Student: The target is an acylphosphatase, an enzyme that hydrolyses acyl phosphates, from a gammaproteobacterium. The site includes its G11–W17 and P66–N69 loops, the helix carrying R19 and R20, and W90.

The target sequence is MIEARKYTVSGLVQGVWYRRHAAEAATEIGIQGWVRNIPEGKVELLAKGDHEQFDQLQLALWKGSPMSNVTDVVFEPAEDFTAEGFTINWVEPPN

The starting minibinder is QKIKDYSTEELKKMLSITQYILYYRFRGLGVFAGISKTTEIYLQIIATILEDELERRLEEEEKNQ

Here is the predicted structure of the unmutated complex.
């Protein structure tokens, strides 16, 4: 019932507080994992939760932040992972 | 002049202006709808740099109290 997913979000989603809004929503839903900026102006979430939590997360990810403009939200199954709560990972993308 | 040399208030104003331009550009509204794709990309890079520094400062404040 608990699954791991990797979400990729496209659009105007960097520089508009998207990561903070996504993390706040994930925390309120009870999803564990983290969110980060990745190359090509996209945002990536690694998230662990149940089907109902993911349904709520999907809606939140499409809503985004007030200054954002989300054009796509996709996900794929991910390997299991360990996390305490939901955080923003500020690690720079690789070169 | 490095980004670290600007006050938090100065960075917030710079980010707010940049976000305002991008908001209207992406929605096709007003005078900013005509901004070139190249300028849009440059503004997004600037916004991301400002956002990262402001978030870093916010996290430092939360750790301290």
């Amino acid at each position: 019932m608990i699954e791991a997913r990797k979400y990729t979000v496209s659009g105007l989603v960097q520089g508009v507080w998207y990561r903070r809004h996504a993390a706040e929503a994930a925390t309120e839903i009870g999803i564990q994992g983290w969110v980060r900026n990745i190359p090509e102006g996209k945002v990536e979430l690694l998230a662990k939760g149940d089907h109902e939590q993911f349904d709520q997360l999907q809606l939140a990810l499409w809503k985004g932040s007030p200054m954002s403009n989300v054009t796509d939200v996709v996900f794929e199954p991910a390997e299991d992972f360990t996390a305490e709560g939901f955080t923003i990972n500020w690690v720079e993308p690789p070169n | 002049q490095k980004i670290k040399d600007y006050s938090t208030e100065e960075l917030k104003k710079m980010l707010s202006i940049t976000q305002y331009i991008l908001y209207y550009r992406f929605r096709g509204l007003g005078v900013f709808a005509g901004i070139s794709k190249t300028t849009e990309i440059y503004l997004q890079i600037i916004a991301t740099i400002l956002e990262d520094e402001l978030e870093r400062r916010l996290e430092e404040e939360e750790k301290n109290q």

Tutor: All structures and outcomes here are computed, and none is measured. Each mutant changes the best binder so far, the incumbent, and is compared with it.

Student: Binder L22 rests against target L12. Does L22F weaken the interaction?

Tutor: Yes, the predicted interaction weakens. F22 still meets L12, but binder Q44 leaves that residue and binder R27 loses its hydrogen bond to target S68. The larger ring may displace its neighbours.

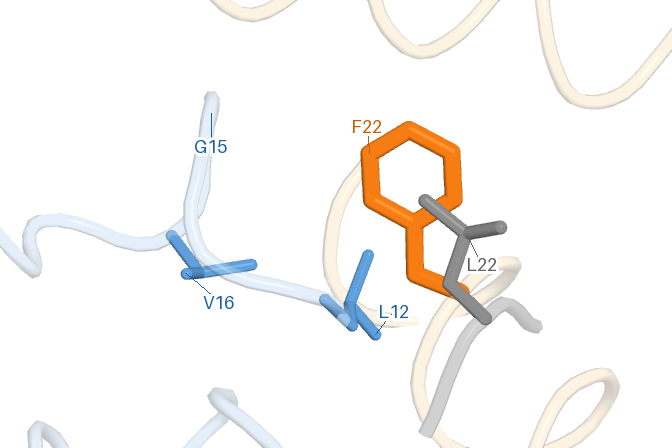
L22F beside target L12, G15 and V16, with the old side chain gray, the new one orange and target residues blue. In every panel, a dashed line is a polar contact in that particular model; some don't hold up in repeat predictions, and the text doesn't count them.

Student: Binder A47 lies against target G15. Does L22Q/A47V reduce the binder's hold?

Tutor: Yes, the predicted hold is greatly reduced, and no reliable pose emerges. Glutamine may suit greasy target L12 poorly, or valine may crowd G15.

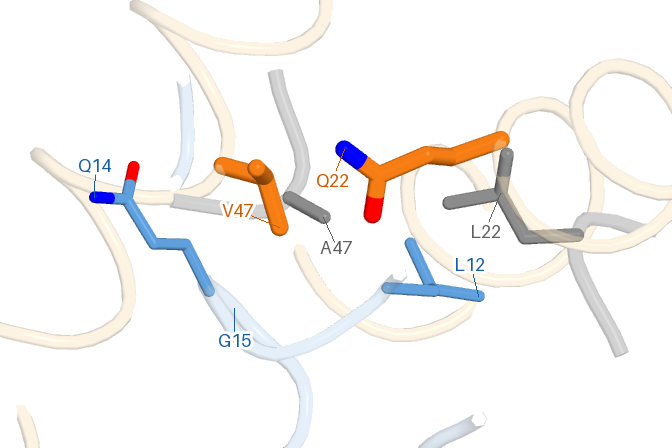
L22Q/A47V with target L12, Q14 and G15.

Student: Binder R27 hydrogen-bonds to the backbone of target S68. How is binding affected by R27Y?

Tutor: Negatively, in the prediction. Y27 packs against target N69 and hydrogen-bonds to it, apparently a poor trade for arginine's flexible reach. Binder Q44 also leaves target L12.

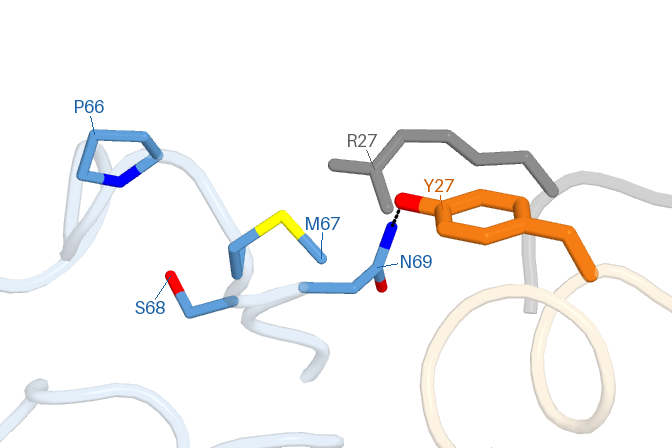
R27Y with target P66 through N69.

Student: Binder L15 touches target W17, and L22 touches target L12. Would L15F/L22F be preferred?

Tutor: No, the incumbent is predicted to bind better. F15 meets target G15 and W17, but F22 shifts to target V16 and binder F26 also leaves L12. Again, extra bulk seems to disturb the fit.

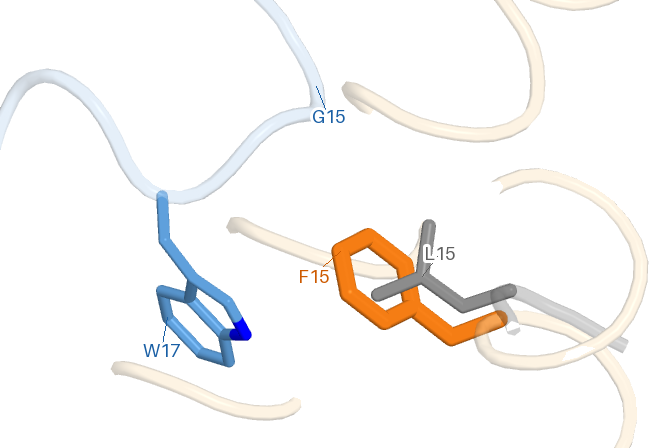
L15F with target G15 and W17.

Student: Binder D52 and E55 form salt bridges with target R19 and R20 respectively, and E55 also touches target W17 and W90. Does D52N/E55L weaken the interaction?

Tutor: No, the predicted interaction tightens, making this the incumbent. N52 hydrogen-bonds to R19, and L55 lies against W17. Covering tryptophan with a nonpolar side chain may outweigh exposed salt bridges, though either change could be responsible.

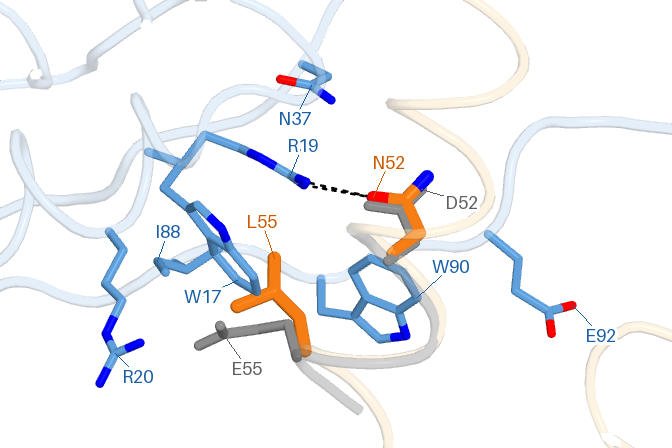
D52N/E55L with target W17, R19, R20 and W90.

Student: Binder Q19 touches target V16 and hydrogen-bonds to the target G15 backbone, while L55 covers target W17. Does Q19M/L55E loosen the hold?

Tutor: Yes, the modelled hold is reduced. M19 meets target V16, W17 and M67. E55 regains the salt bridge to target R20 but leaves W17, which may be the greater loss.

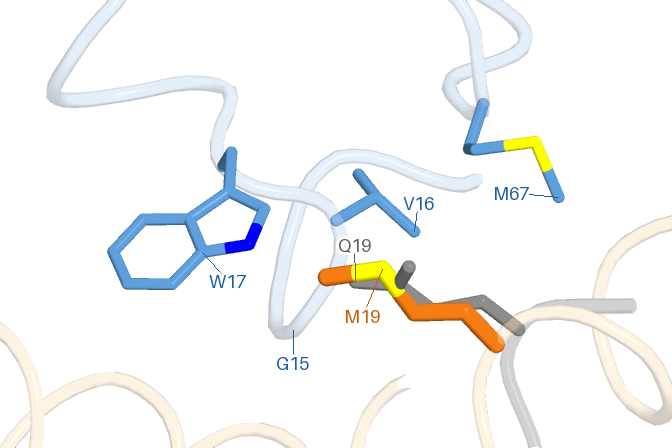
Q19M with target G15, V16, W17 and M67.

Student: Binder E51 hydrogen-bonds to the target backbone at G15 and W17, packs against both, and pairs with target R19, which binder N52 also bonds to. How does E51D/N52S affect binding?

Tutor: Very negatively, by prediction. Both new residues still engage R19, and D51 keeps the backbone bonds. But it stops packing against W17, and binder Q19 leaves target V16. Shorter side chains may strain the fit.

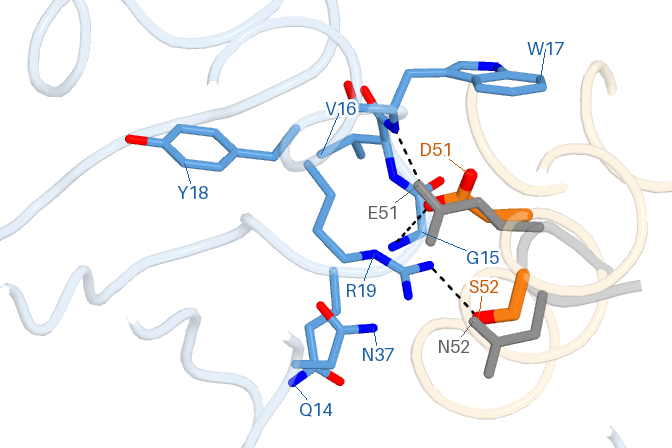
E51D/N52S with target Q14 through R19.

Student: Would Q19M alone, giving up glutamine's bond to target G15, be preferred?

Tutor: Yes, it is predicted to bind better and becomes the incumbent. M19 nestles against target G15, V16, W17 and M67, a largely nonpolar patch that probably suits methionine. This also identifies L55E as the liability in the earlier pair.

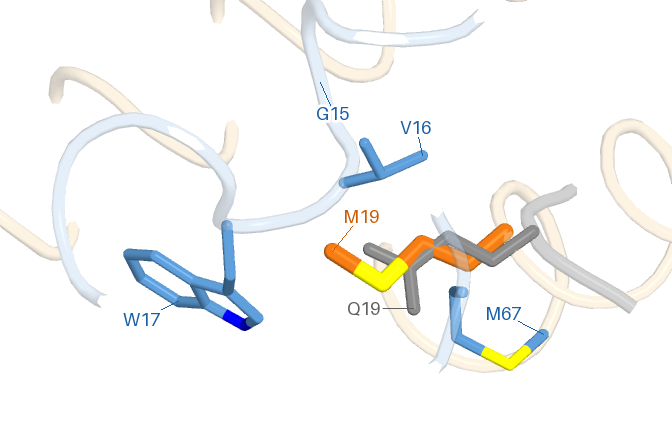
Q19M with target G15, V16, W17 and M67.

Student: Binder F26 touches target G11, L12 and N69, and E59 touches target W90. Does F26Q/E59L weaken the interaction?

Tutor: No, the predicted interaction is essentially unaffected, so the incumbent stays. Q26 keeps L12 and hydrogen-bonds to N69, while L59 only grazes W90. The new bond may offset lost packing.

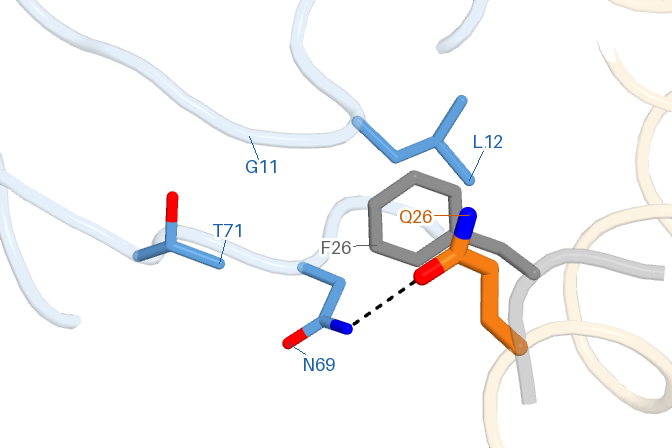
F26Q with target G11, L12, N69 and T71.

Student: Binder R56 lies against target W90. Does F26Y/R56N reduce the hold?

Tutor: Yes, the predicted hold drops sharply. Both new residues keep their predecessors' partners, so those contacts don't explain it. Elsewhere, binder L22 leaves target L12, and binder K4 loses a salt bridge to target E92.

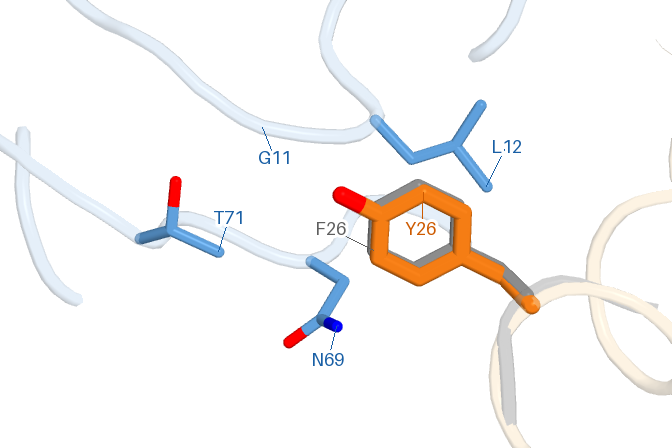
F26Y with target G11, L12, N69 and T71.

Student: Binder I3 brushes target P94, while R27 bonds to target S68 and touches target N69. How is binding affected by I3A/R27H?

Tutor: The predicted effect is strongly negative. A3 has no lasting contact, H27 scarcely reaches N69, and binder L22 leaves target L12. Histidine, like tyrosine, may be a poor substitute for flexible arginine, though I3A could contribute.

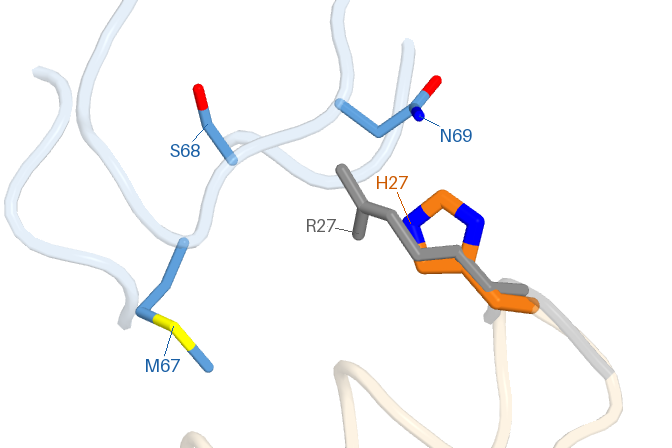
R27H with target M67, S68 and N69.

Student: Would E51R, replacing the glutamate that engages target G15, W17 and R19, be preferred?

Tutor: No, the incumbent is predicted to bind far better, and the mutant finds no dependable pose. Arginine cannot accept hydrogen bonds from backbone NH groups and probably repels R19.

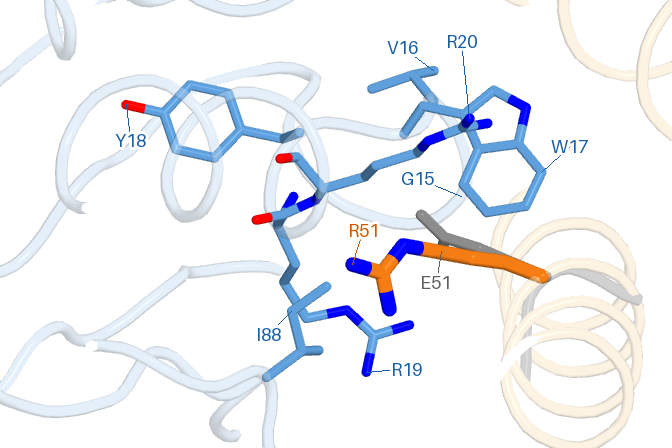
E51R laid onto the earlier design's pose, with target G15 through R20.

Student: Binder L15 touches target W17, and T48 skims target Q14, G15 and N37. Does L15H/T48V weaken the interaction?

Tutor: No, the modelled interaction tightens, and this becomes the incumbent. H15 keeps W17 and hydrogen-bonds to the G15 backbone, which phenylalanine's ring could not do. V48 settles against Q14. Either or both may help.

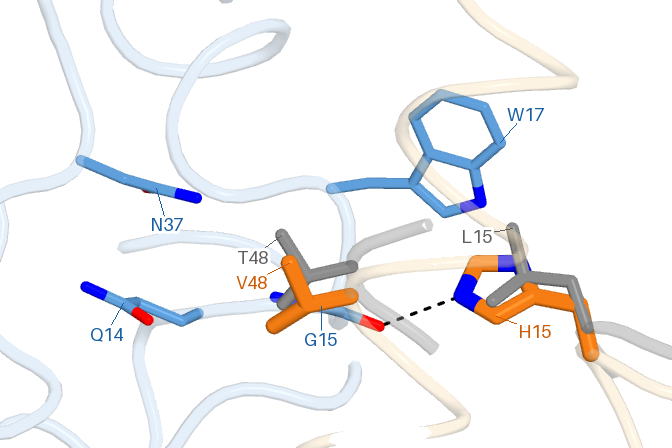
L15H/T48V with target Q14, G15, W17 and N37.

Student: Binder E40 has no stable target contact, and A47 rests on target G15. Does E40F/A47S reduce the hold?

Tutor: No, the predicted hold becomes firmer, so both changes carry forward. F40 only brushes target L12, while S47 adds a hydrogen bond to the G15 backbone. Binder E51 gains one to target V16, though binder R27 loses its bond to target S68. Serine plausibly supplies a hydroxyl where space is tight, but its effect isn't isolated.

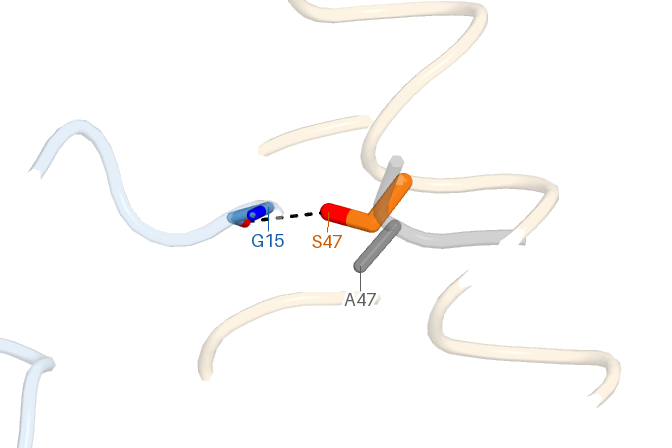
A47S with target G15.

Student: Binder Y23 packs against target M67, while N52 bonds to target R19 and touches target W90. How does Y23M/N52I affect binding?

Tutor: Very negatively in the model, which yields no trustworthy pose. Losing the ring against M67 could matter, as could isoleucine's inability to hydrogen-bond to R19.

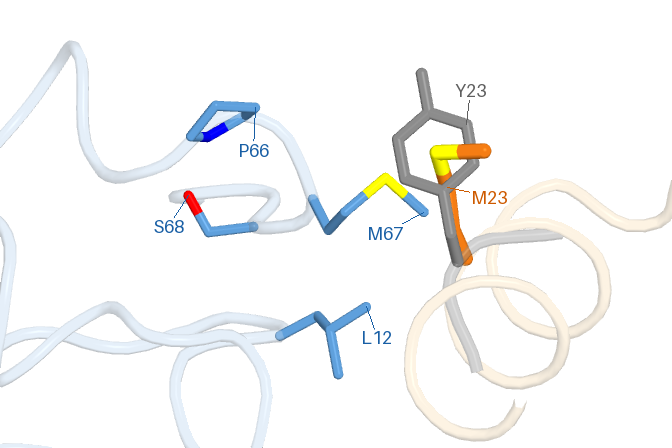
Y23M laid onto the earlier design's pose, with target L12, P66, M67 and S68.

Student: Binder S47 hydrogen-bonds to target G15, and E59 to target W90. Would S47D/E59D be preferred?

Tutor: No, the incumbent is predicted to bind better. Both aspartates touch the same partners but lose the hydrogen bonds. D47 lacks serine's donor hydroxyl, and D59 may be too short.

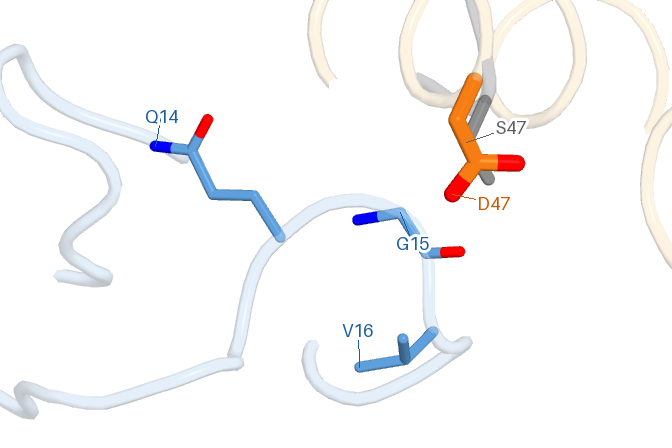
S47D with target Q14, G15 and V16.

Student: Which design is best overall?

Tutor: The one carrying L15H/Q19M/E40F/A47S/T48V/D52N/E55L, which has a confidently modelled interface and is predicted to bind far better than the start.

Its sequence is QKIKDYSTEELKKMHSITMYILYYRFRGLGVFAGISKTTFIYLQIISVILENELLRRLEEEEKNQ

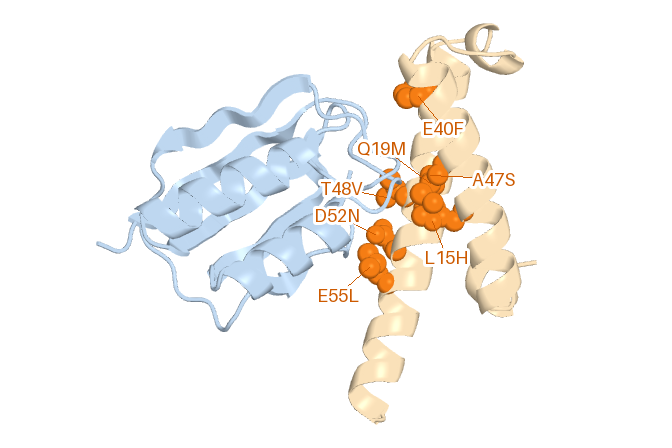
The final complex, with the target pale blue, the binder pale orange and side chains that differ from the start as orange spheres.

Student: What does this target want from a binder?

Tutor: The predictions favor hydrogen bonds to the target's G15–W17 backbone, surrounded by nonpolar packing. Binder E51 is central, with H15 and a small S47 adding bonds. Methionine at binder 19 suits target V16, W17 and M67, and leucine beats glutamate at 55, beside W17.

The best design also keeps binder L22 against target L12, Y23 against target M67, V48 against target Q14, and a neutral, polar N52 by target R19. Binder 26 and 59 tolerate at least one joint replacement, but much of the positional evidence comes from pairs and remains tentative.

The predictions argue against a positive charge at binder 51, phenylalanine at 22 and tyrosine at 27, and less certainly against aspartate at 47 or 51. They also discourage restoring a salt bridge at the cost of covering target W17.